The target is a nuclear transport factor 2 family protein from the Terrabacteria group, or possibly one domain of it: MTEFQKKIEINRSLSSAPKEVALAMLQSWSEEGLGQSRSLIHPGSTAWLAHAAGATGSESNTGTEFGIDRWLDLLAGSIDSMPNGLKIIVHRIIAEDQWVSAEVESRGELTDGRVYNMRYTFWFQVIDGRIYHMKQYFDTKYGEQFFLNSHFE

The starting design is a minibinder of 68 residues: SRDRLRGKSADEIAQLAVKYFPFGFPGAAEFIAAVKKHDGDVDKLPEHLRRFYDVLDEFVADAEEAAQ

Structure prediction before any mutation:
Amino acid sequence: MTEFQKKIEINRSLSSAPKEVALAMLQSWSEEGLGQSRSLIHPGSTAWLAHAAGATGSESNTGTEFGIDRWLDLLAGSIDSMPNGLKIIVHRIIAEDQWVSAEVESRGELTDGRVYNMRYTFWFQVIDGRIYHMKQYFDTKYGEQFFLNSHFE
Amino acid sequence: SRDRLRGKSADEIAQLAVKYFPFGFPGAAEFIAAVKKHDGDVDKLPEHLRRFYDVLDEFVADAEEAAQ
Repeated sequence: MTEFQKKIEINRSLSSAPKEVALAMLQSWSEEGLGQSRSLIHPGSTAWLAHAAGATGSESNTGTEFGIDRWLDLLAGSIDSMPNGLKIIVHRIIAEDQWVSAEVESRGELTDGRVYNMRYTFWFQVIDGRIYHMKQYFDTKYGEQFFLNSHFE
Repeated sequence: SRDRLRGKSADEIAQLAVKYFPFGFPGAAEFIAAVKKHDGDVDKLPEHLRRFYDVLDEFVADAEEAAQ
């Protein structure tokens, strides 16, 4: 390994670029057991979802906030209802400083015979190689219709 | 588990799930169907759906504590 190659490797290990951390998180969602997703979050990390439902039942669109660990538990539960797993496509990812924004698509076939195919914008706040906050914007009308029109037995 | 769902009817648990769960998790719909099928008995839920039960229990507990 040349001195130039060693310097490049050292610089990469000293800078866990926010874009690389966020991409690793997104890719983990297609992996068995959610891969290394939980190692990428800070223990006190939170997710915020652009969804009016929440603990208060508010009429305002203030969103829903809870721990990313709980978010991952809900994702894992949903993937277990998908015999062929969940496919994640990252269409675009951009970063500025600690903030990353990603245009994401998911696709999974459910046991009731339907296909869940959702589009998102995710935001991530990444500090020292760990995710502290995640925001999820998505098609809540599609989600609501999908949720309310299930045929599970 | 904080036992906020224990003793509630299947309809009560389903209404709480609709109130608190974001629509971005299609497994929540399977959870509601399973709760109705098993009359709200968490011990009869498939393991992956118990994740939804436990998270919902935490959301209800958090909401009740915030109201104090």

The site combines a hydrophobic patch (target L49, F66, W71 and L74), a group of aromatics (F146, F147 and F152) and a run of polar helix residues (R70, D73, S78, D80 and S81). The loop between the binder's first two helices reaches the patch and target F147. Helix 2 lies against the aromatics, while helix 3 follows the target from R70 to S81.

All structures and effects on binding described here come from computational prediction, and none from laboratory measurement. Each variant is made from the running best and compared with it.

## Variant 1: P22V+H48R

P22V+H48R is predicted to bind more tightly than the starting design. In the binder's loop, valine keeps proline's packing against target L49 and H51. On helix 3, R48 still rests on target D80 but lacks histidine's hydrogen bond to S81, and binder G24 loses its backbone hydrogen bond to target Y116. These contacts do not explain the gain. Both substitutions are carried forward.

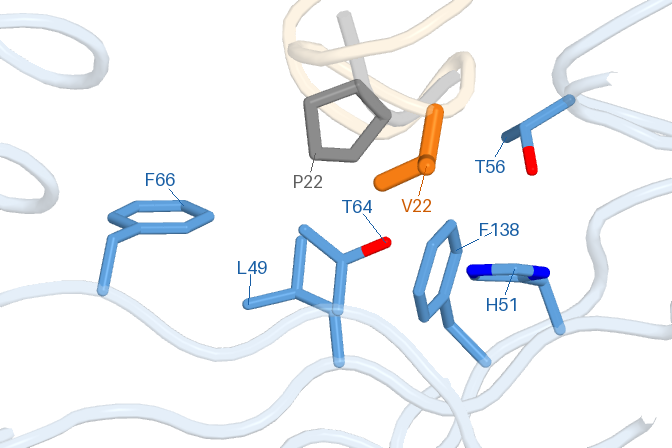
P22V near target L49, H51 and F138, with the old side chain in gray, the new one in orange and target residues in blue. Throughout, dashed lines are the polar contacts of just the one model drawn; the text follows the consensus of the predictions, so the two can differ.

## Variant 2: F21Y+R51Q

F21Y+R51Q is expected to be a much weaker binder. On helix 1, Y21 still meets target L74, while position 51 on helix 3 shifts from target A76 to D73. Binder P26 also loses target L110 and F146. A hydroxyl beside a hydrophobic patch may be costly, as may losing arginine near target aspartates, but the two effects cannot be separated here.

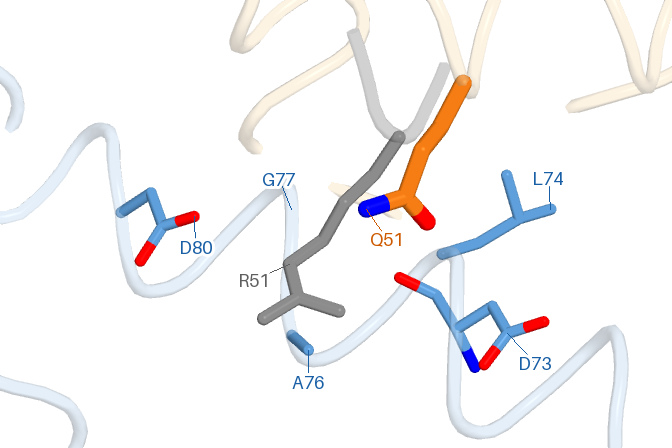
R51Q beside target D73, A76 and D80.

## Variant 3: K19A+F59D

For K19A+F59D, the predicted effect is negative. A19 on helix 1 gains a backbone hydrogen bond to target T64, and D59 on helix 3 forms a salt bridge with target R70 while still touching F66. Binder V22, however, loses target L49. The new polar contacts may not repay the loss of hydrophobic packing.

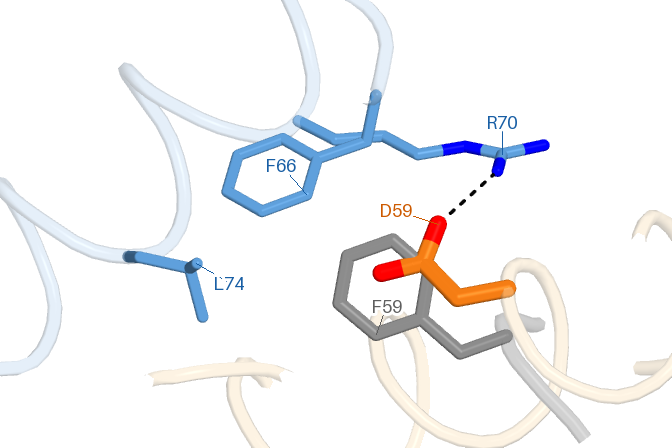
F59D with target F66, R70 and L74.

## Variant 4: V22P+R51S

V22P+R51S is predicted to destabilize the complex. The restored loop proline touches target L49, H51 and F138, while S51 leaves target A76 and hydrogen bonds to the backbone of D73. Nothing here looks obviously harmful, although serine lacks arginine's reach and charge beside an acidic stretch of the target.

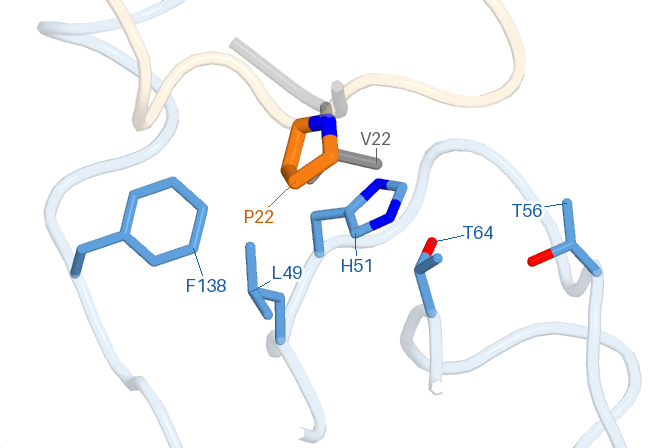
V22P among target L49, H51 and F138.

## Variant 5: F21L

With F21L alone, the design is predicted to bind more weakly. Leucine keeps the contact with target L74, but neighboring binder V22 moves off target L49 and H51 and onto F147. Since both side chains are hydrophobic, the ring's size and shape probably matter, perhaps by positioning the loop that follows.

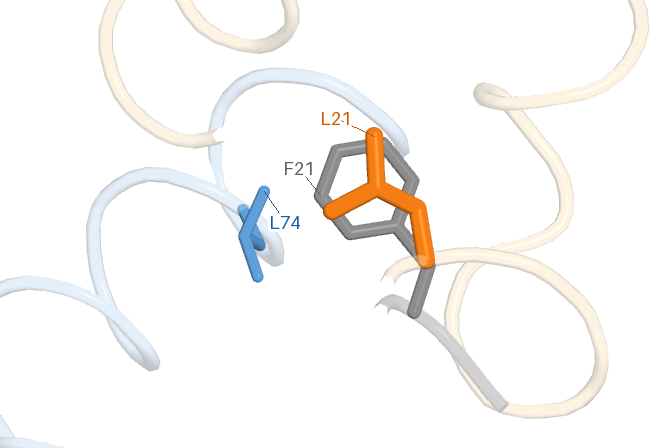
F21L next to target L74.

## Variant 6: R51E+F52L

The predicted effect of R51E+F52L is strongly negative. The binder can no longer be placed reliably, so only the old contacts offer clues. On helix 3, F52 lies over target L74, G77 and S78, and R51 touches target A76. Leucine may cover that surface poorly, and glutamate could be repelled by target D73 and D80.

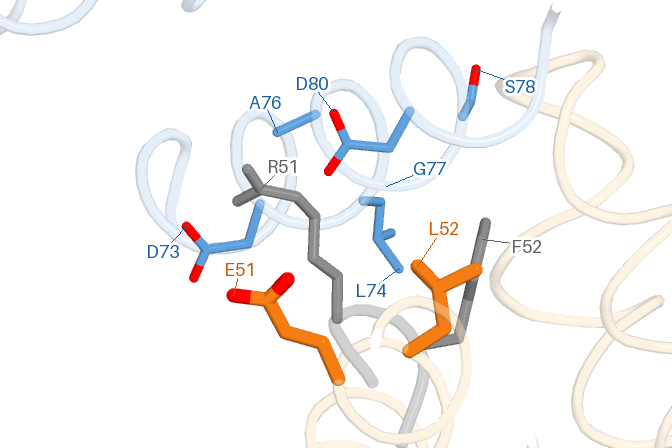
R51E+F52L with target D73, L74, G77 and D80.

## Variant 7: G24I

G24I is predicted to bind far more weakly. The loop glycine only grazes the target, whereas isoleucine contacts target L49 and F138 and regains the backbone hydrogen bond to Y116. The added contacts do not account for the result. A plausible cause is that the loop needs glycine's small size or its freedom to adopt unusual backbone angles.

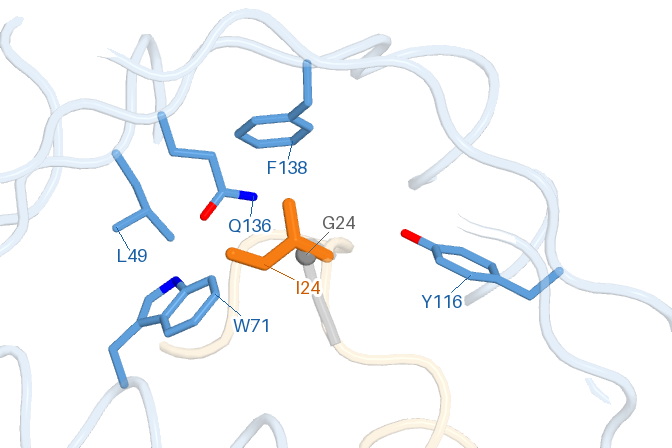
G24I among target L49, Y116 and F138.

## Variant 8: A28Q+F59E

A28Q+F59E is expected to be a stronger binder. E59 keeps phenylalanine's contacts with target F66 and R70 and adds a salt bridge to R70, while binder F25 gains target F66. On helix 2, Q28 makes less contact with target F147 than alanine does.

Glutamate is one methylene longer than the aspartate of variant 3, which may let it pair with the arginine more comfortably. The accompanying substitutions differ, though, so this remains an inference. Both changes join the running best.

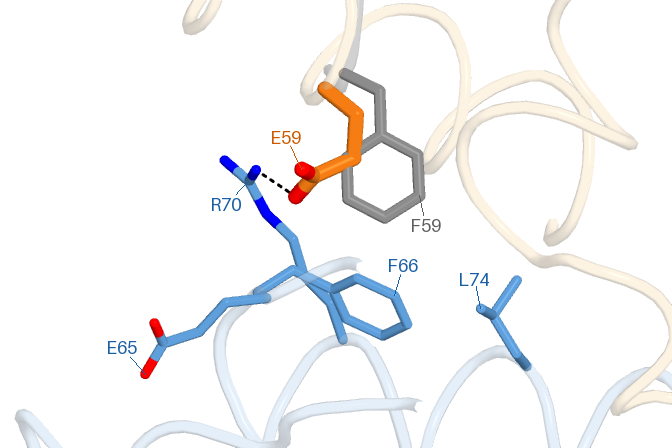
F59E beside target F66, R70 and L74.

## Variant 9: V55R

V55R is predicted to destabilize the complex severely. In the running best, this helix 3 valine sits against target R70 and L74. With arginine, the binding arrangement is too uncertain to describe. A long, positive side chain probably crowds this spot and repels target R70.

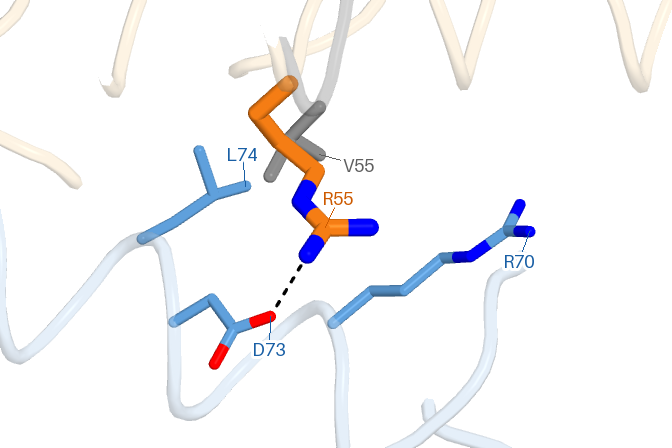
V55R with target R70, D73 and L74.

## Variant 10: F21Y+A29M

The pair F21Y+A29M has a negative predicted effect. On helix 2, methionine extends beyond alanine's contact with target F147 to S150 and F152. Binder Y21 keeps target L74 but loses F66, which F21 now reaches in the running best. As in variant 2, suspicion falls on the tyrosine hydroxyl, though neither variant isolates it.

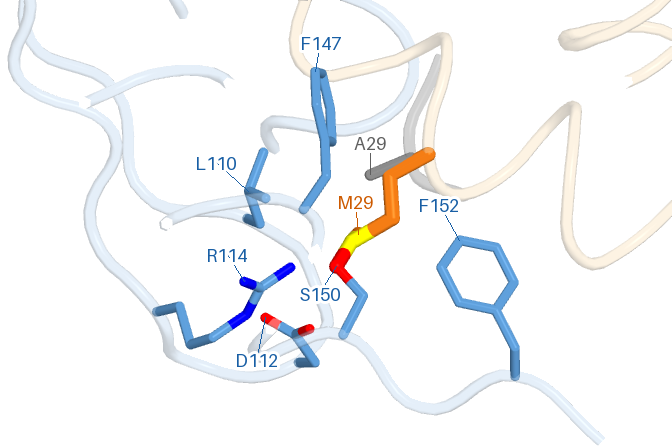
A29M near target F147, S150 and F152.

## Variant 11: A33W+R51N

A33W+R51N is expected to be a weaker binder. W33 on helix 2 keeps target F152, adds a hydrogen bond to its backbone and reaches E153. Binder R51 by now forms a salt bridge with target D80, which N51 trades for a hydrogen bond to the backbone of target D73. Losing the charge pair may outweigh whatever tryptophan adds.

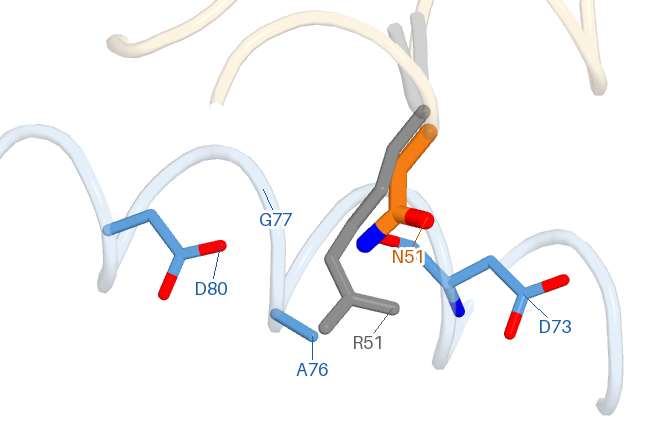
R51N alongside target D73, A76, G77 and D80.

## Variant 12: F23Y

F23Y is predicted to stabilize the complex. The loop tyrosine covers target G143, E144 and F147 just as phenylalanine does, with no hydrogen bond to the target evident for its hydroxyl. Elsewhere, the backbone hydrogen bond to target T64 passes from binder K19 to Y20. The contacts give no clear cause, although a polar ring tip may suit the surroundings of target E144. Y23 is carried forward.

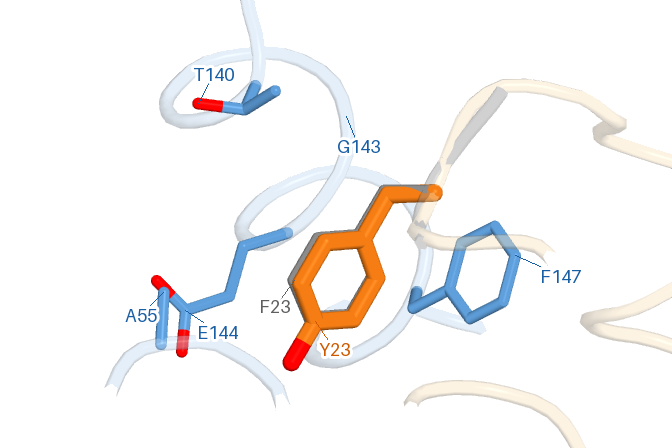
F23Y against target G143, E144 and F147.

## Variant 13: E30L+R48K

With E30L+R48K, the design is predicted to bind more weakly. In the running best, E30 on helix 2 and R48 on helix 3 both hydrogen bond to target S81, and E30 also rests on target F152. Their replacements only brush the surface. Leaving the serine without these partners is a likely cost.

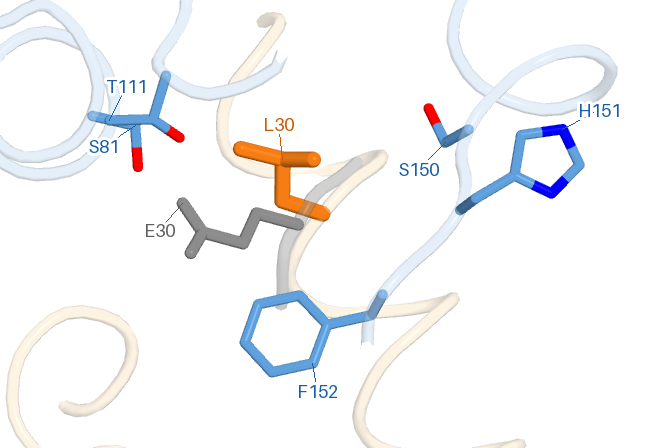
E30L near target S81, H151 and F152.

## Variant 14: K19R+F21W

The predicted effect of K19R+F21W is negative. Where K19 has little contact, R19 hydrogen bonds with the target backbone at A53 and G54, and W21 retains target F66 and L74. Yet binder V22 loses target L49, and binder P26 loses target F146. The bulkier ring or the new hydrogen bonds may pull the loop out of position.

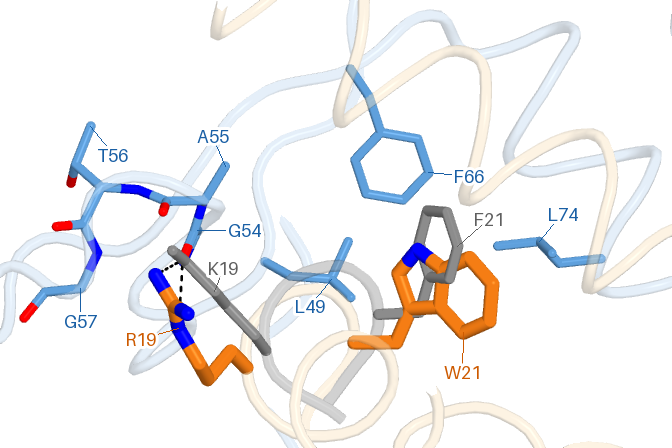
K19R+F21W with target G54, F66 and L74.

## Variant 15: F52M+D62V

F52M+D62V is expected to be a far weaker binder. Both substitutions remove something from helix 3: M52 keeps target L74 but loses G77, and V62 gives up the salt bridge with target R70 without finding another steady contact. A flat ring may suit the exposed backbone at a glycine better than flexible methionine does, but either loss could dominate.

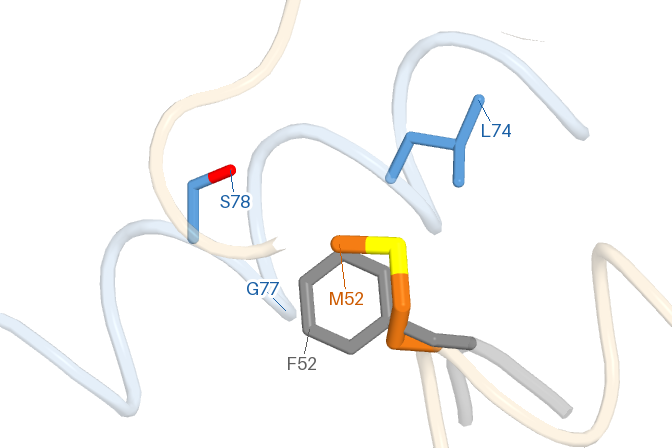
F52M over target L74, G77 and S78.

## Variant 16: Y23S+F25M

Y23S+F25M is predicted to destabilize the complex greatly. Serine scarcely reaches target G143 and E144 and loses F147. Binder F25 spans target L49, F66, W71 and L74, of which methionine retains only L74. Removing both rings probably leaves the loop unable to fill the hydrophobic center of the site.

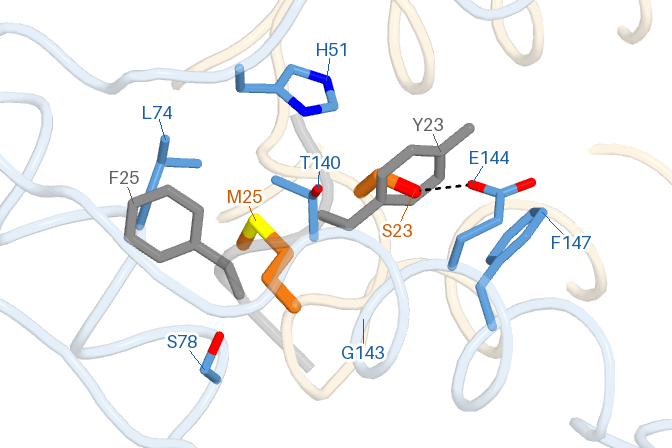
Y23S+F25M with target L74, G143, E144 and F147.

## Variant 17: E30T+V55E

For E30T+V55E, the predicted effect is sharply negative. T30 touches target S81 without hydrogen bonding and loses F152. E55 forms a salt bridge with target R70 but gives up valine's packing, including that on L74. Binder E58, E59 and D62 already pair with this arginine in the running best, so another acid may add little while crowding negative charges together.

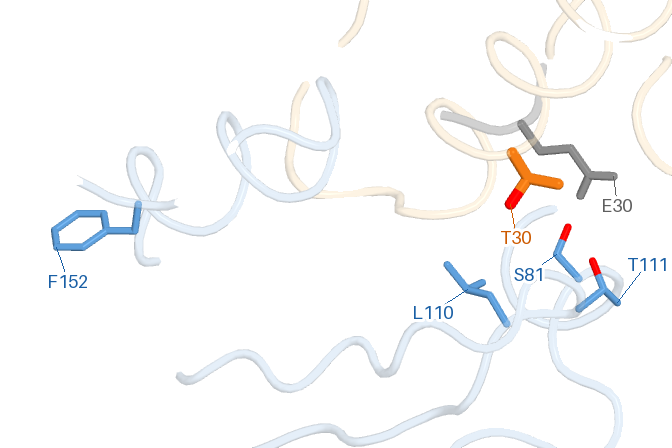
E30T beside target S81 and F152.

## Variant 18: E30L

On its own, E30L is expected to be a weaker binder. Leucine contacts target D112, abandoning the hydrogen bond to S81 and the packing on F152. Binder A34 and K37 pick up target F152, apparently without compensating. This isolates one substitution from variant 13 and supports a role for glutamate's hydrogen bond.

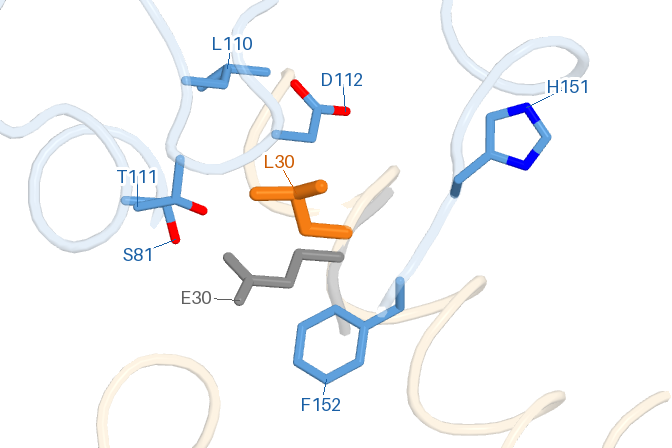
E30L among target S81, D112 and F152.

## Variant 19: K19Q+F25A

K19Q+F25A is predicted to bind much more weakly. No dependable model of the complex emerges, so the new contacts are unknown. Binder K19 only skims target T56 and T64, whereas F25 nestles among target L49, F66, W71 and L74. The missing ring is the likelier cause, although it is not tested alone.

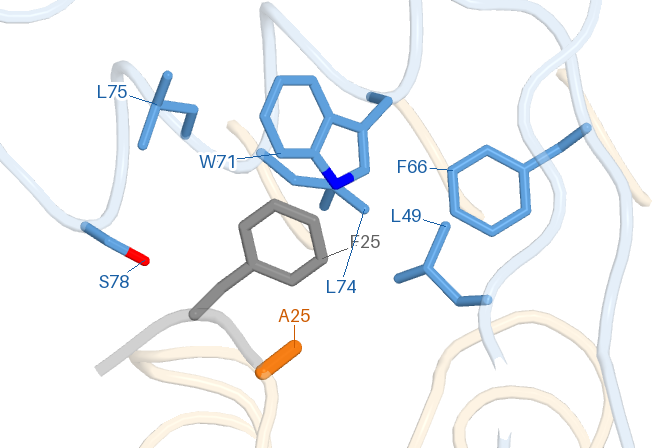
F25A with target L49, F66, W71 and L74.

## The final design

The overall best is variant 12, which carries P22V+F23Y+A28Q+H48R+F59E. It is predicted to bind far more tightly than the starting design, and its interface is modelled with confidence.

Its sequence is: SRDRLRGKSADEIAQLAVKYFVYGFPGQAEFIAAVKKHDGDVDKLPERLRRFYDVLDEEVADAEEAAQ

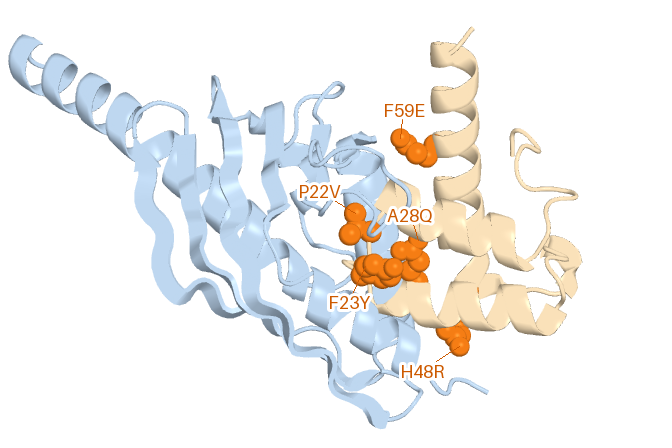
The whole final complex, with the target in pale blue, the binder in pale orange and the side chains that differ from the start as orange spheres.

## What the target wants

The predictions favor aromatic rings in and around the binder's loop: F21 on target F66 and L74, F25 in the hydrophobic patch, and Y23 over target G143, E144 and F147. Single substitutions support phenylalanine over leucine at 21, tyrosine over phenylalanine at 23 and, strongly, glycine over isoleucine at 24. Binder V22 and P26 add compact packing on either side, and A29, I32 and A33 present a nonpolar face to target F147 and F152.

Along the target's helix, the favored binder matches each polar group with a partner. Binder E30 and R48 hydrogen bond to target S81, binder R51 pairs with target D80, and the acids at 58, 59 and 62 surround target R70. Between these, binder F52 and V55 cover target L74. Much of this evidence comes from paired substitutions, so it is firmest for positions 30 and 55, which are also changed alone.

The predictions argue against removing the rings at binder positions 21, 23, 25 and 52, adding bulk at 24, placing either charge at 55, or giving up E30 or R51. They also caution against trading established hydrophobic packing for a new hydrogen bond or salt bridge.